The target is a DUF995 domain-containing protein from Alphaproteobacteria.

Target sequence: MISALAIALALAVQTPTAADLAPVFGNTLLSTYPDGRTAKAWLTPDGRFTGQGRQGVRNGGTWRVRDGKLCFSLRRPIIVPGAYCTPIVRGGIGTRWTATAFTGETITVELVAGR

Starting minibinder sequence: QNKEDKIMNAFLDRMIKAILKKGENKSDEEKVDAYIEFFEEQARNTDNPEIKKMLKEIIKELKKLKKKSGGKELDKEVEKFLKKKLKKILKFIF

Predicted starting complex, target first:
Amino acid sequence: MISALAIALALAVQTPTAADLAPVFGNTLLSTYPDGRTAKAWLTPDGRFTGQGRQGVRNGGTWRVRDGKLCFSLRRPIIVPGAYCTPIVRGGIGTRWTATAFTGETITVELVAGR
Amino acid sequence: QNKEDKIMNAFLDRMIKAILKKGENKSDEEKVDAYIEFFEEQARNTDNPEIKKMLKEIIKELKKLKKKSGGKELDKEVEKFLKKKLKKILKFIF
Repeated sequence: MISALAIALALAVQTPTAADLAPVFGNTLLSTYPDGRTAKAWLTPDGRFTGQGRQGVRNGGTWRVRDGKLCFSLRRPIIVPGAYCTPIVRGGIGTRWTATAFTGETITVELVAGR
Repeated sequence: QNKEDKIMNAFLDRMIKAILKKGENKSDEEKVDAYIEFFEEQARNTDNPEIKKMLKEIIKELKKLKKKSGGKELDKEVEKFLKKKLKKILKFIF
């Protein structure tokens, strides 16, 4: 007999798609680093992003969904070969989760209303 | 922490591999010229003045390595140098 908990967990782990990013468009992905500094990312539906790192440096490039993950390719201020991929977390404004940043640091990410 | 170093180093290794590939099957002098050209193109294309300064520093040091180049240790010396400098740039950006 499969428990209700096992069924609920199976439903929760369905592979995310690009549609799950709809709440992100027009809003801010705010990352908080262990030292308390923050970084921001702004995604648009056309597969582009802009951002600002912890030290105020503006960056940008492209994003896409690959294997259920949100993958970024940096193009400004320099081109970095390869992609950085992070899990997609479903939810609207105020959703929070932890992730591993490009640097390997554990960060808290929040979907914040507005730009 | 070792986990953070592993993740950052994996990105650095991929960047450096792509850069070193530009010198594949070339003489030592031609290898360093190819690396210099890669960074000169990045410096021309960035509008961030601090990044441009860091890239110009890399170019200057590669020119110094060109004067010293000789033997099989060139790629290892370049890799060690680039890993240090590119790590600084990436930490500045993010």

All structures and binding outcomes here are computed predictions, not laboratory measurements.

Problem: Might changing E to D at position 4 and T to I at position 46 make this a weaker binder?

Solution: Yes, it is predicted to be weaker. In helix 1, the shorter D4 keeps target G104 but loses E105. In a loop, I46 lies against target P77 and I78 but lacks the hydroxyl that hydrogen-bonds to the P77 backbone. Either loss could be responsible. The starting design remains the incumbent.

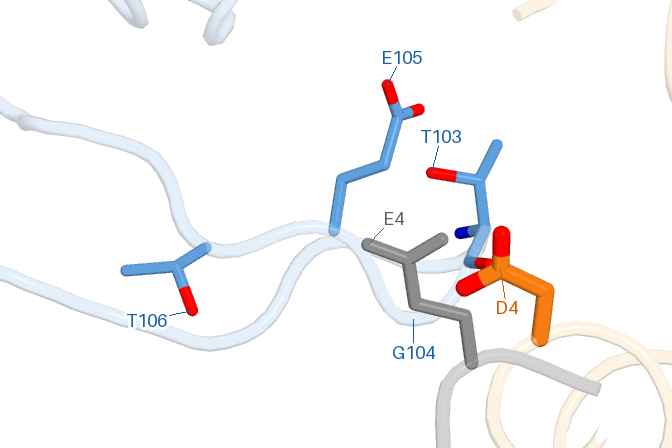
E to D at position 4 near target G104 and E105, with the old side chain gray, the new one orange and target residues blue. The close-ups each come from a single predicted structure, whose polar contacts are dashed; the text follows the consensus of the predictions, so the two can differ.

Problem: Give a verdict on I to M at position 7 with F to N at position 11: tighter, looser or the same?

Solution: About the same, as modelled, so neither is kept. On helix 1, M7 reaches target T100 as well as G104. N11 loses target Y84 but hydrogen-bonds to the F102 backbone. These gains may offset the missing ring.

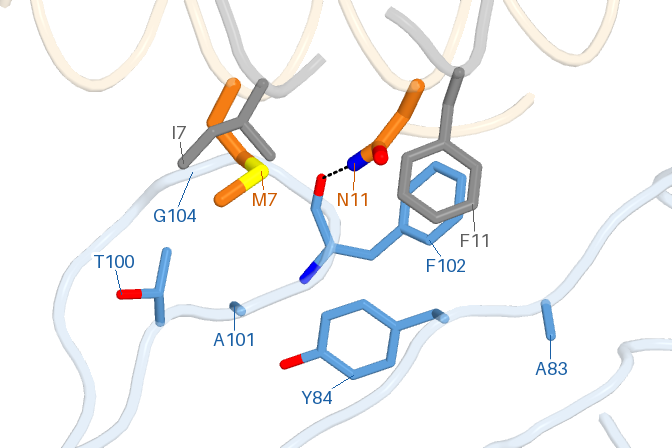
I to M at position 7 and F to N at position 11, with target Y84, T100, F102 and G104.

Problem: Do A to D at position 18 and T to F at position 46 disrupt association with the target?

Solution: Yes, predicted association is far worse, and the mutant is dropped. D18 puts a charge on helix 1 against nonpolar target P81. F46 meets target R76, P77 and I78 but forfeits the hydrogen bond to P77. Both could be costly.

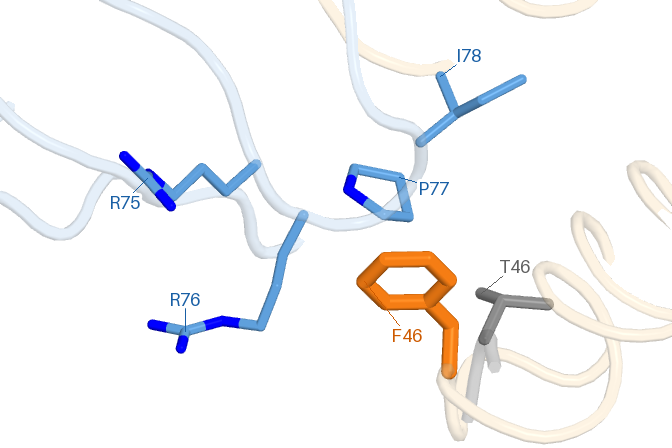
T to F at position 46, with target R76, P77 and I78.

Problem: Would F to L at position 92 make the binder better?

Solution: Probably not; predicted binding looks unchanged, and the incumbent stays. Leucine on helix 4 still meets target V57, suggesting that a ring is unnecessary. Nearby, the binder's backbone gains a hydrogen bond to target N59 and loses one to R54.

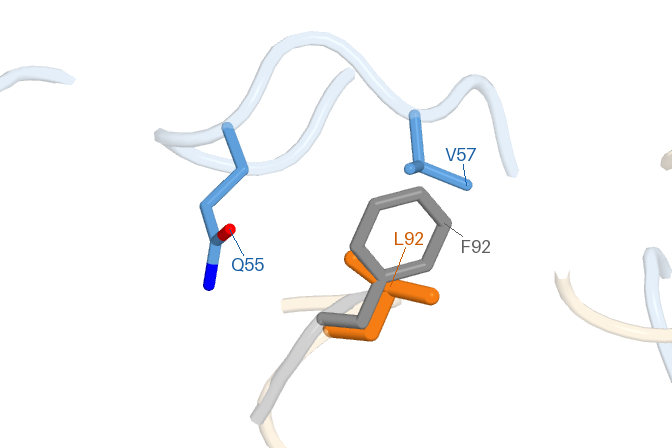
F to L at position 92, with target Q55 and V57.

Problem: Will the target be bound less tightly after N to G at position 45?

Solution: No, about equally tightly in the prediction, and N45 stays. This helix 2 residue only grazes target R76, so there is probably little to lose when glycine makes no lasting contact.

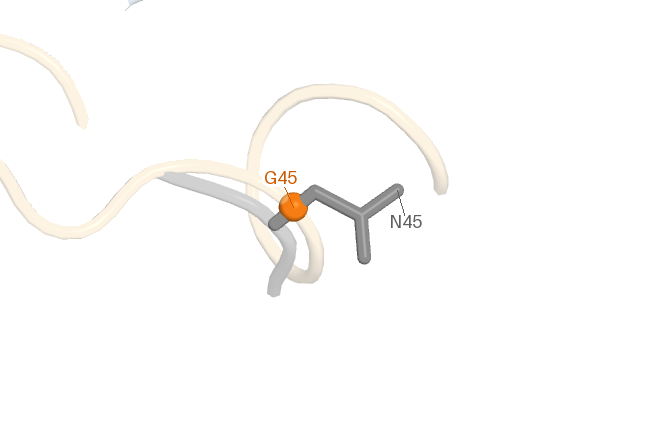
N to G at position 45, with no target residue close enough to draw.

Problem: Could you tell me whether A to F at position 18 with F to S at position 92 weakens the binder?

Solution: It is modelled as equivalent, and neither is adopted. F18 touches target P81 just as alanine does, while S92 only brushes target Q55 and V57. Binder T46 also trades its hydrogen bond to target P77 for simple contact, so that bond may be dispensable.

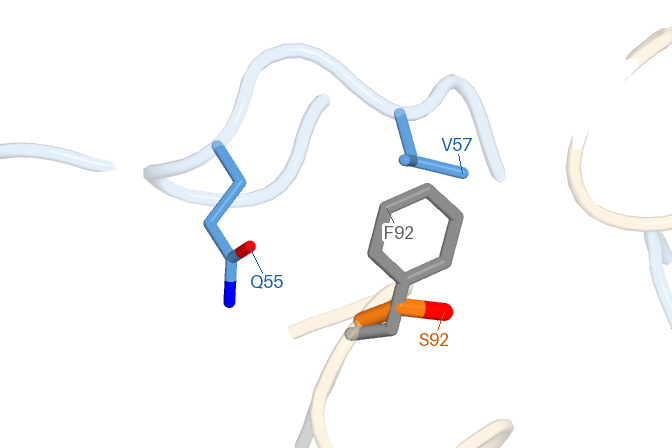
F to S at position 92, with target Q55 and V57.

Problem: Is binding tighter, looser or the same after N to W at position 48 and I to V at position 93?

Solution: Looser, by prediction, so the incumbent stands. Loop residue W48 spreads over target G56, V57 and R58, while V93 on helix 4 keeps target P77 but loses L74 and I78. Hydrogen bonds to target P77 and Q55 also disappear. This mutant cannot show which mutation is to blame.

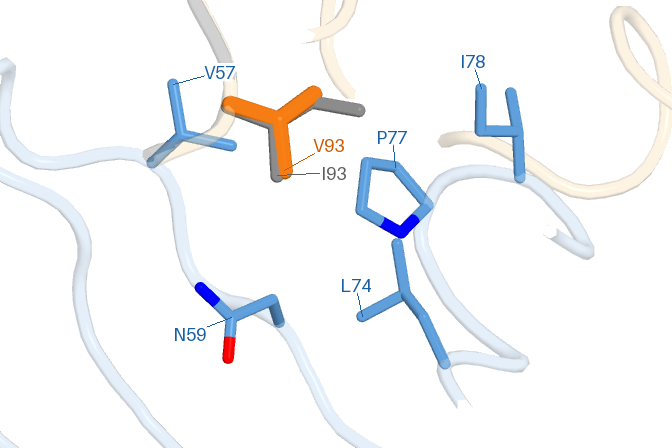
I to V at position 93, with target L74, P77 and I78.

Problem: Does M to F at position 8 disrupt the binder's association with the target?

Solution: No, predicted association is promoted, and this mutant becomes the incumbent. F8 on helix 1 meets target F102 and T103, as methionine does, so the contacts alone do not explain the gain. A flat, less flexible side chain may fit better against the aromatic F102.

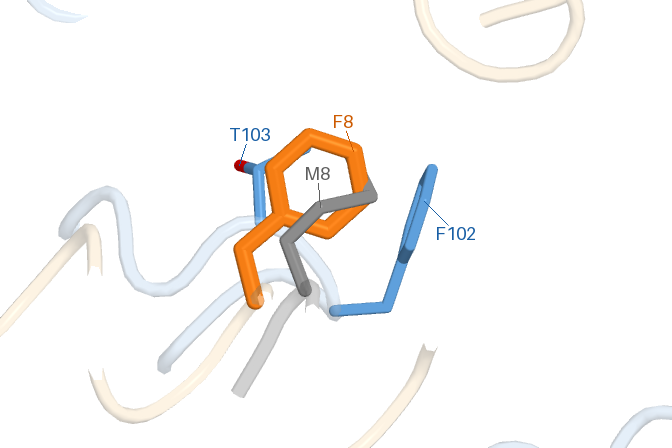
M to F at position 8, with target F102 and T103.

Problem: Would F to N at position 11 with Q to N at position 42 improve the binder?

Solution: Probably, yes; computed binding improves, and both join F8 in the incumbent. N11 gives up target V80 but keeps F102, hydrogen-bonds to its backbone and reaches Y84. On helix 2, N42 lies against target I78 alone yet retains the hydrogen bond to the I79 backbone. Binder L55 also gains target I78, while binder I93 loses target L74. Short amides may suit these backbone sites, though neither mutation is tested alone.

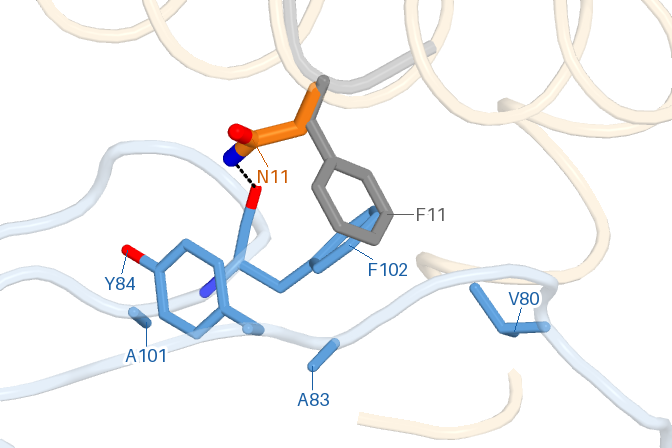
F to N at position 11, with target V80, Y84 and F102.

Problem: Might N to L at position 11 and N to Q at position 42 give a weaker binder?

Solution: Yes, weaker binding is predicted, so both asparagines stay. L11 still touches target F102, but its side chain cannot hydrogen-bond and it loses Y84. Q42 keeps the bond to target I79 but leaves I78. Either change may contribute.

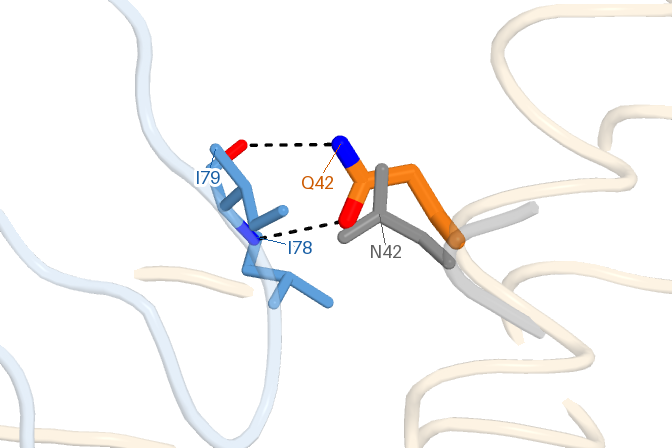
N to Q at position 42, with target I78 and I79.

Problem: What is the verdict on I to Y at position 93: tighter, looser or the same?

Solution: Looser, as computed, and I93 stays. Tyrosine keeps target P77, adds V57 and L74 and hydrogen-bonds to N59, but loses I78. Binder F94 loses target L74 and its backbone pairing with R54, and binder N11 loses target Y84. The large ring may fit poorly despite its extra contacts.

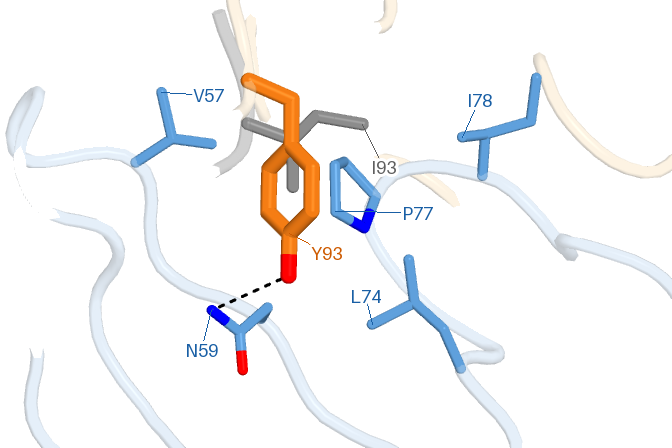
I to Y at position 93, with target V57, N59, L74, P77 and I78.

Problem: Does L to V at position 55 disrupt association?

Solution: No, modelled association is essentially unaffected, and L55 stays. The shorter valine on helix 3 hardly reaches target I78. New contacts from binder F38 and T46 to target I79 and P77, respectively, may compensate.

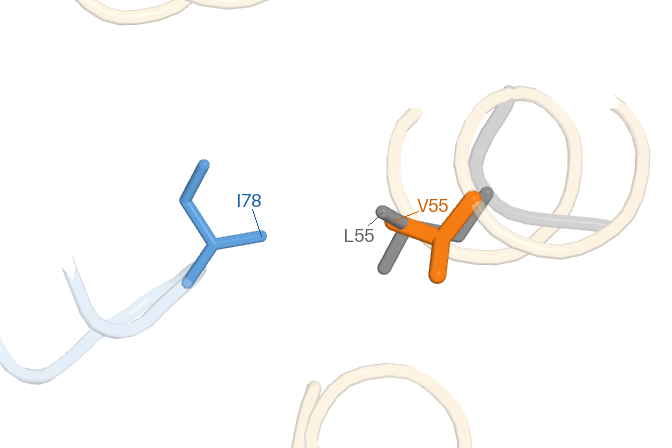
L to V at position 55, with target I78.

Problem: Would N to V at position 48 with I to Y at position 51 make the binder better?

Solution: Probably not; the prediction looks worse, and both are dropped. V48 loses the asparagine's faint contact with target V57 and P77. Y51 on helix 3 extends from target P77 to I78, which binder L55 no longer touches. Tyrosine may crowd this patch, though its effect is not isolated.

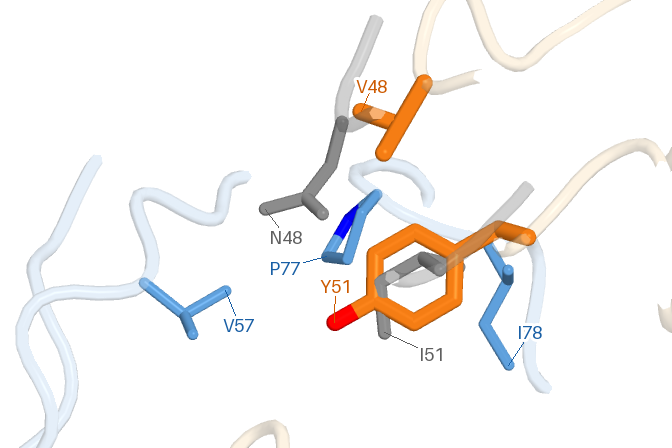
I to Y at position 51 and N to V at position 48, with target V57, P77 and I78.

Problem: Will the target be held less tightly after I to V at position 89?

Solution: No, about equally tight binding is expected, and I89 stays. Both side chains on helix 4 merely skim target I78, so the missing carbon probably matters little.

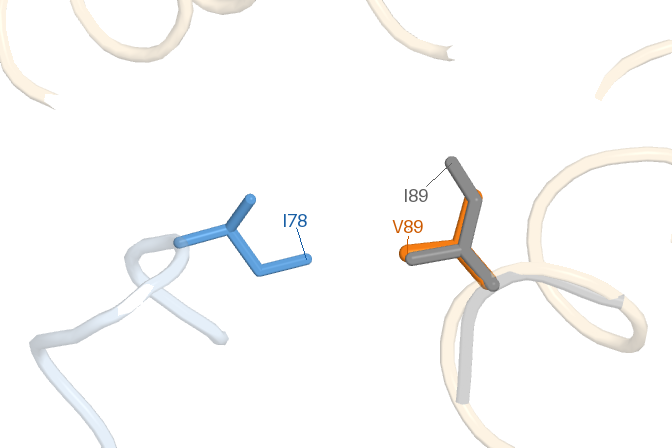
I to V at position 89, with target I78.

Problem: Can you tell me whether I to V at position 93, on its own, weakens the binder?

Solution: It is predicted to be equivalent, and the incumbent stands. V93 keeps target P77 and loses I78, while binder F38 gains target I79. This hints that W48 hurt the earlier double mutant, although the incumbent has since changed.

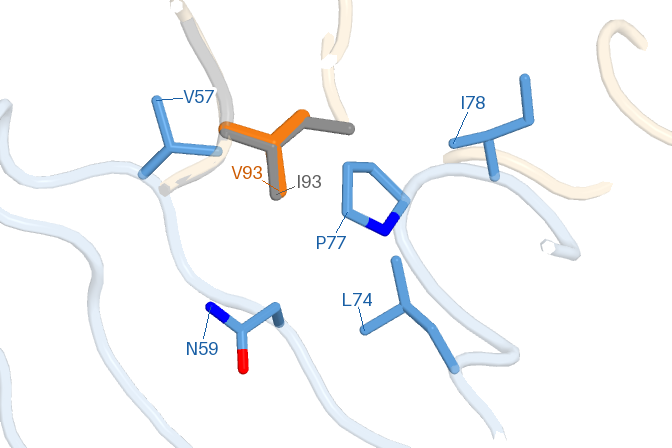
I to V at position 93, with target P77 and I78.

Problem: Give a verdict on R to F at position 14: tighter, looser or the same?

Solution: The same, roughly, in the prediction, so R14 stays. On helix 1, a glancing contact with target Y84 gives way to a ring against G82, while binder N11 loses target Y84. The exchange appears to bring no net benefit.

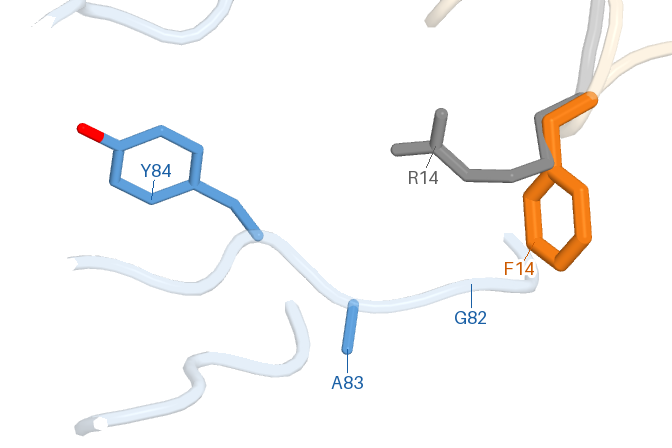
R to F at position 14, with target G82, A83 and Y84.

Problem: Does F to L at position 92 disrupt association in the present incumbent?

Solution: No, computed association is again about unaffected, and F92 stays. L92 only brushes target Q55 and V57. Binder F94 loses target L74 and its backbone pairing with R54, so those losses alone probably do not explain the Y93 result.

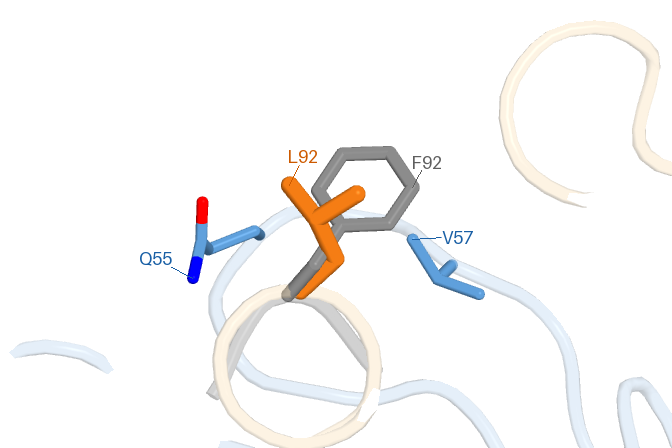
F to L at position 92, with target Q55 and V57.

Problem: Would M to V at position 15 with L to F at position 90 make the binder better?

Solution: Probably, yes; predicted binding improves, and the mutant becomes the incumbent. V15 on helix 1 keeps target V80 and trades P81 for F102. F90 on helix 4 keeps target F102 and adds V80. The smaller and larger side chains may complement each other on this shared hydrophobic patch, but neither can be credited alone.

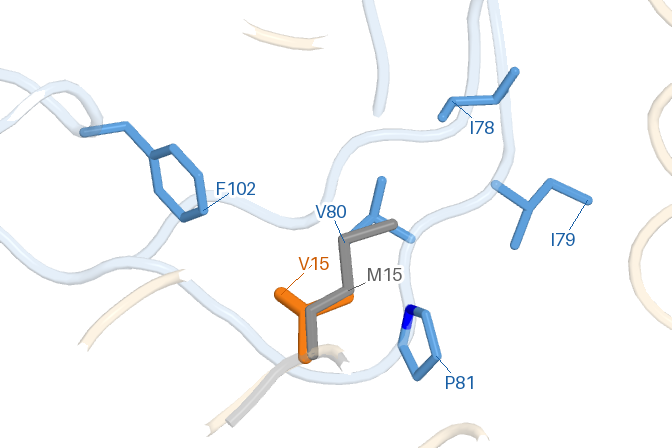
M to V at position 15, with target V80, P81 and F102.

This incumbent is the best design overall, carrying F8, N11, V15, N42 and F90. It is predicted to bind far better than the start, with a confidently modelled interface.

Final sequence: QNKEDKIFNANLDRVIKAILKKGENKSDEEKVDAYIEFFEENARNTDNPEIKKMLKEIIKELKKLKKKSGGKELDKEVEKFLKKKLKKIFKFIF

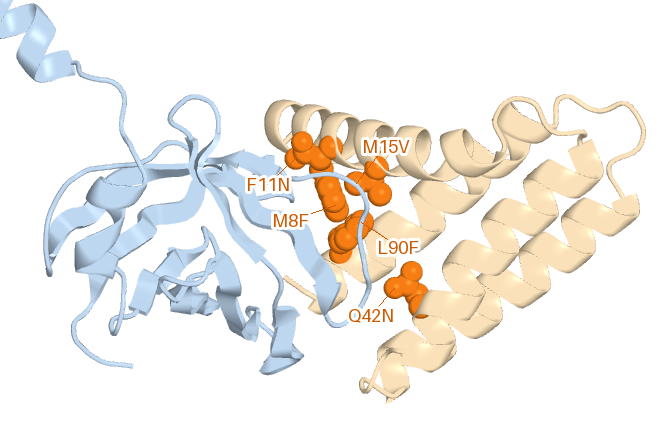
The final complex, with the target pale blue, the binder pale orange and side chains that differ from the start as orange spheres.

The predictions favor a binder that covers the target's hydrophobic loops at P77 to P81 and around F102. On the binder, that means an aromatic ring at position 8 and the nonpolar pair V15 and F90, with I51, L55 and I93 along target P77 and I78. Among these contacts, the short amides N11 and N42 are favored together, hydrogen-bonding to the backbones of target F102 and I79.

The binder's tail uses its own backbone to meet target R54 and Q55. Binder positions 14, 45, 55, 89 and 92 tolerate the substitutions tried, and position 93 accepts isoleucine or valine once F8, N11 and N42 are present.

The predictions argue against tyrosine at binder position 93. Less certainly, because the evidence comes from paired mutations, they disfavor aspartate at 4 or 18, leucine at 11, a hydrophobic replacement for T46, and large aromatics at 48 or 51. Touching more of this target is not in itself enough to improve predicted binding.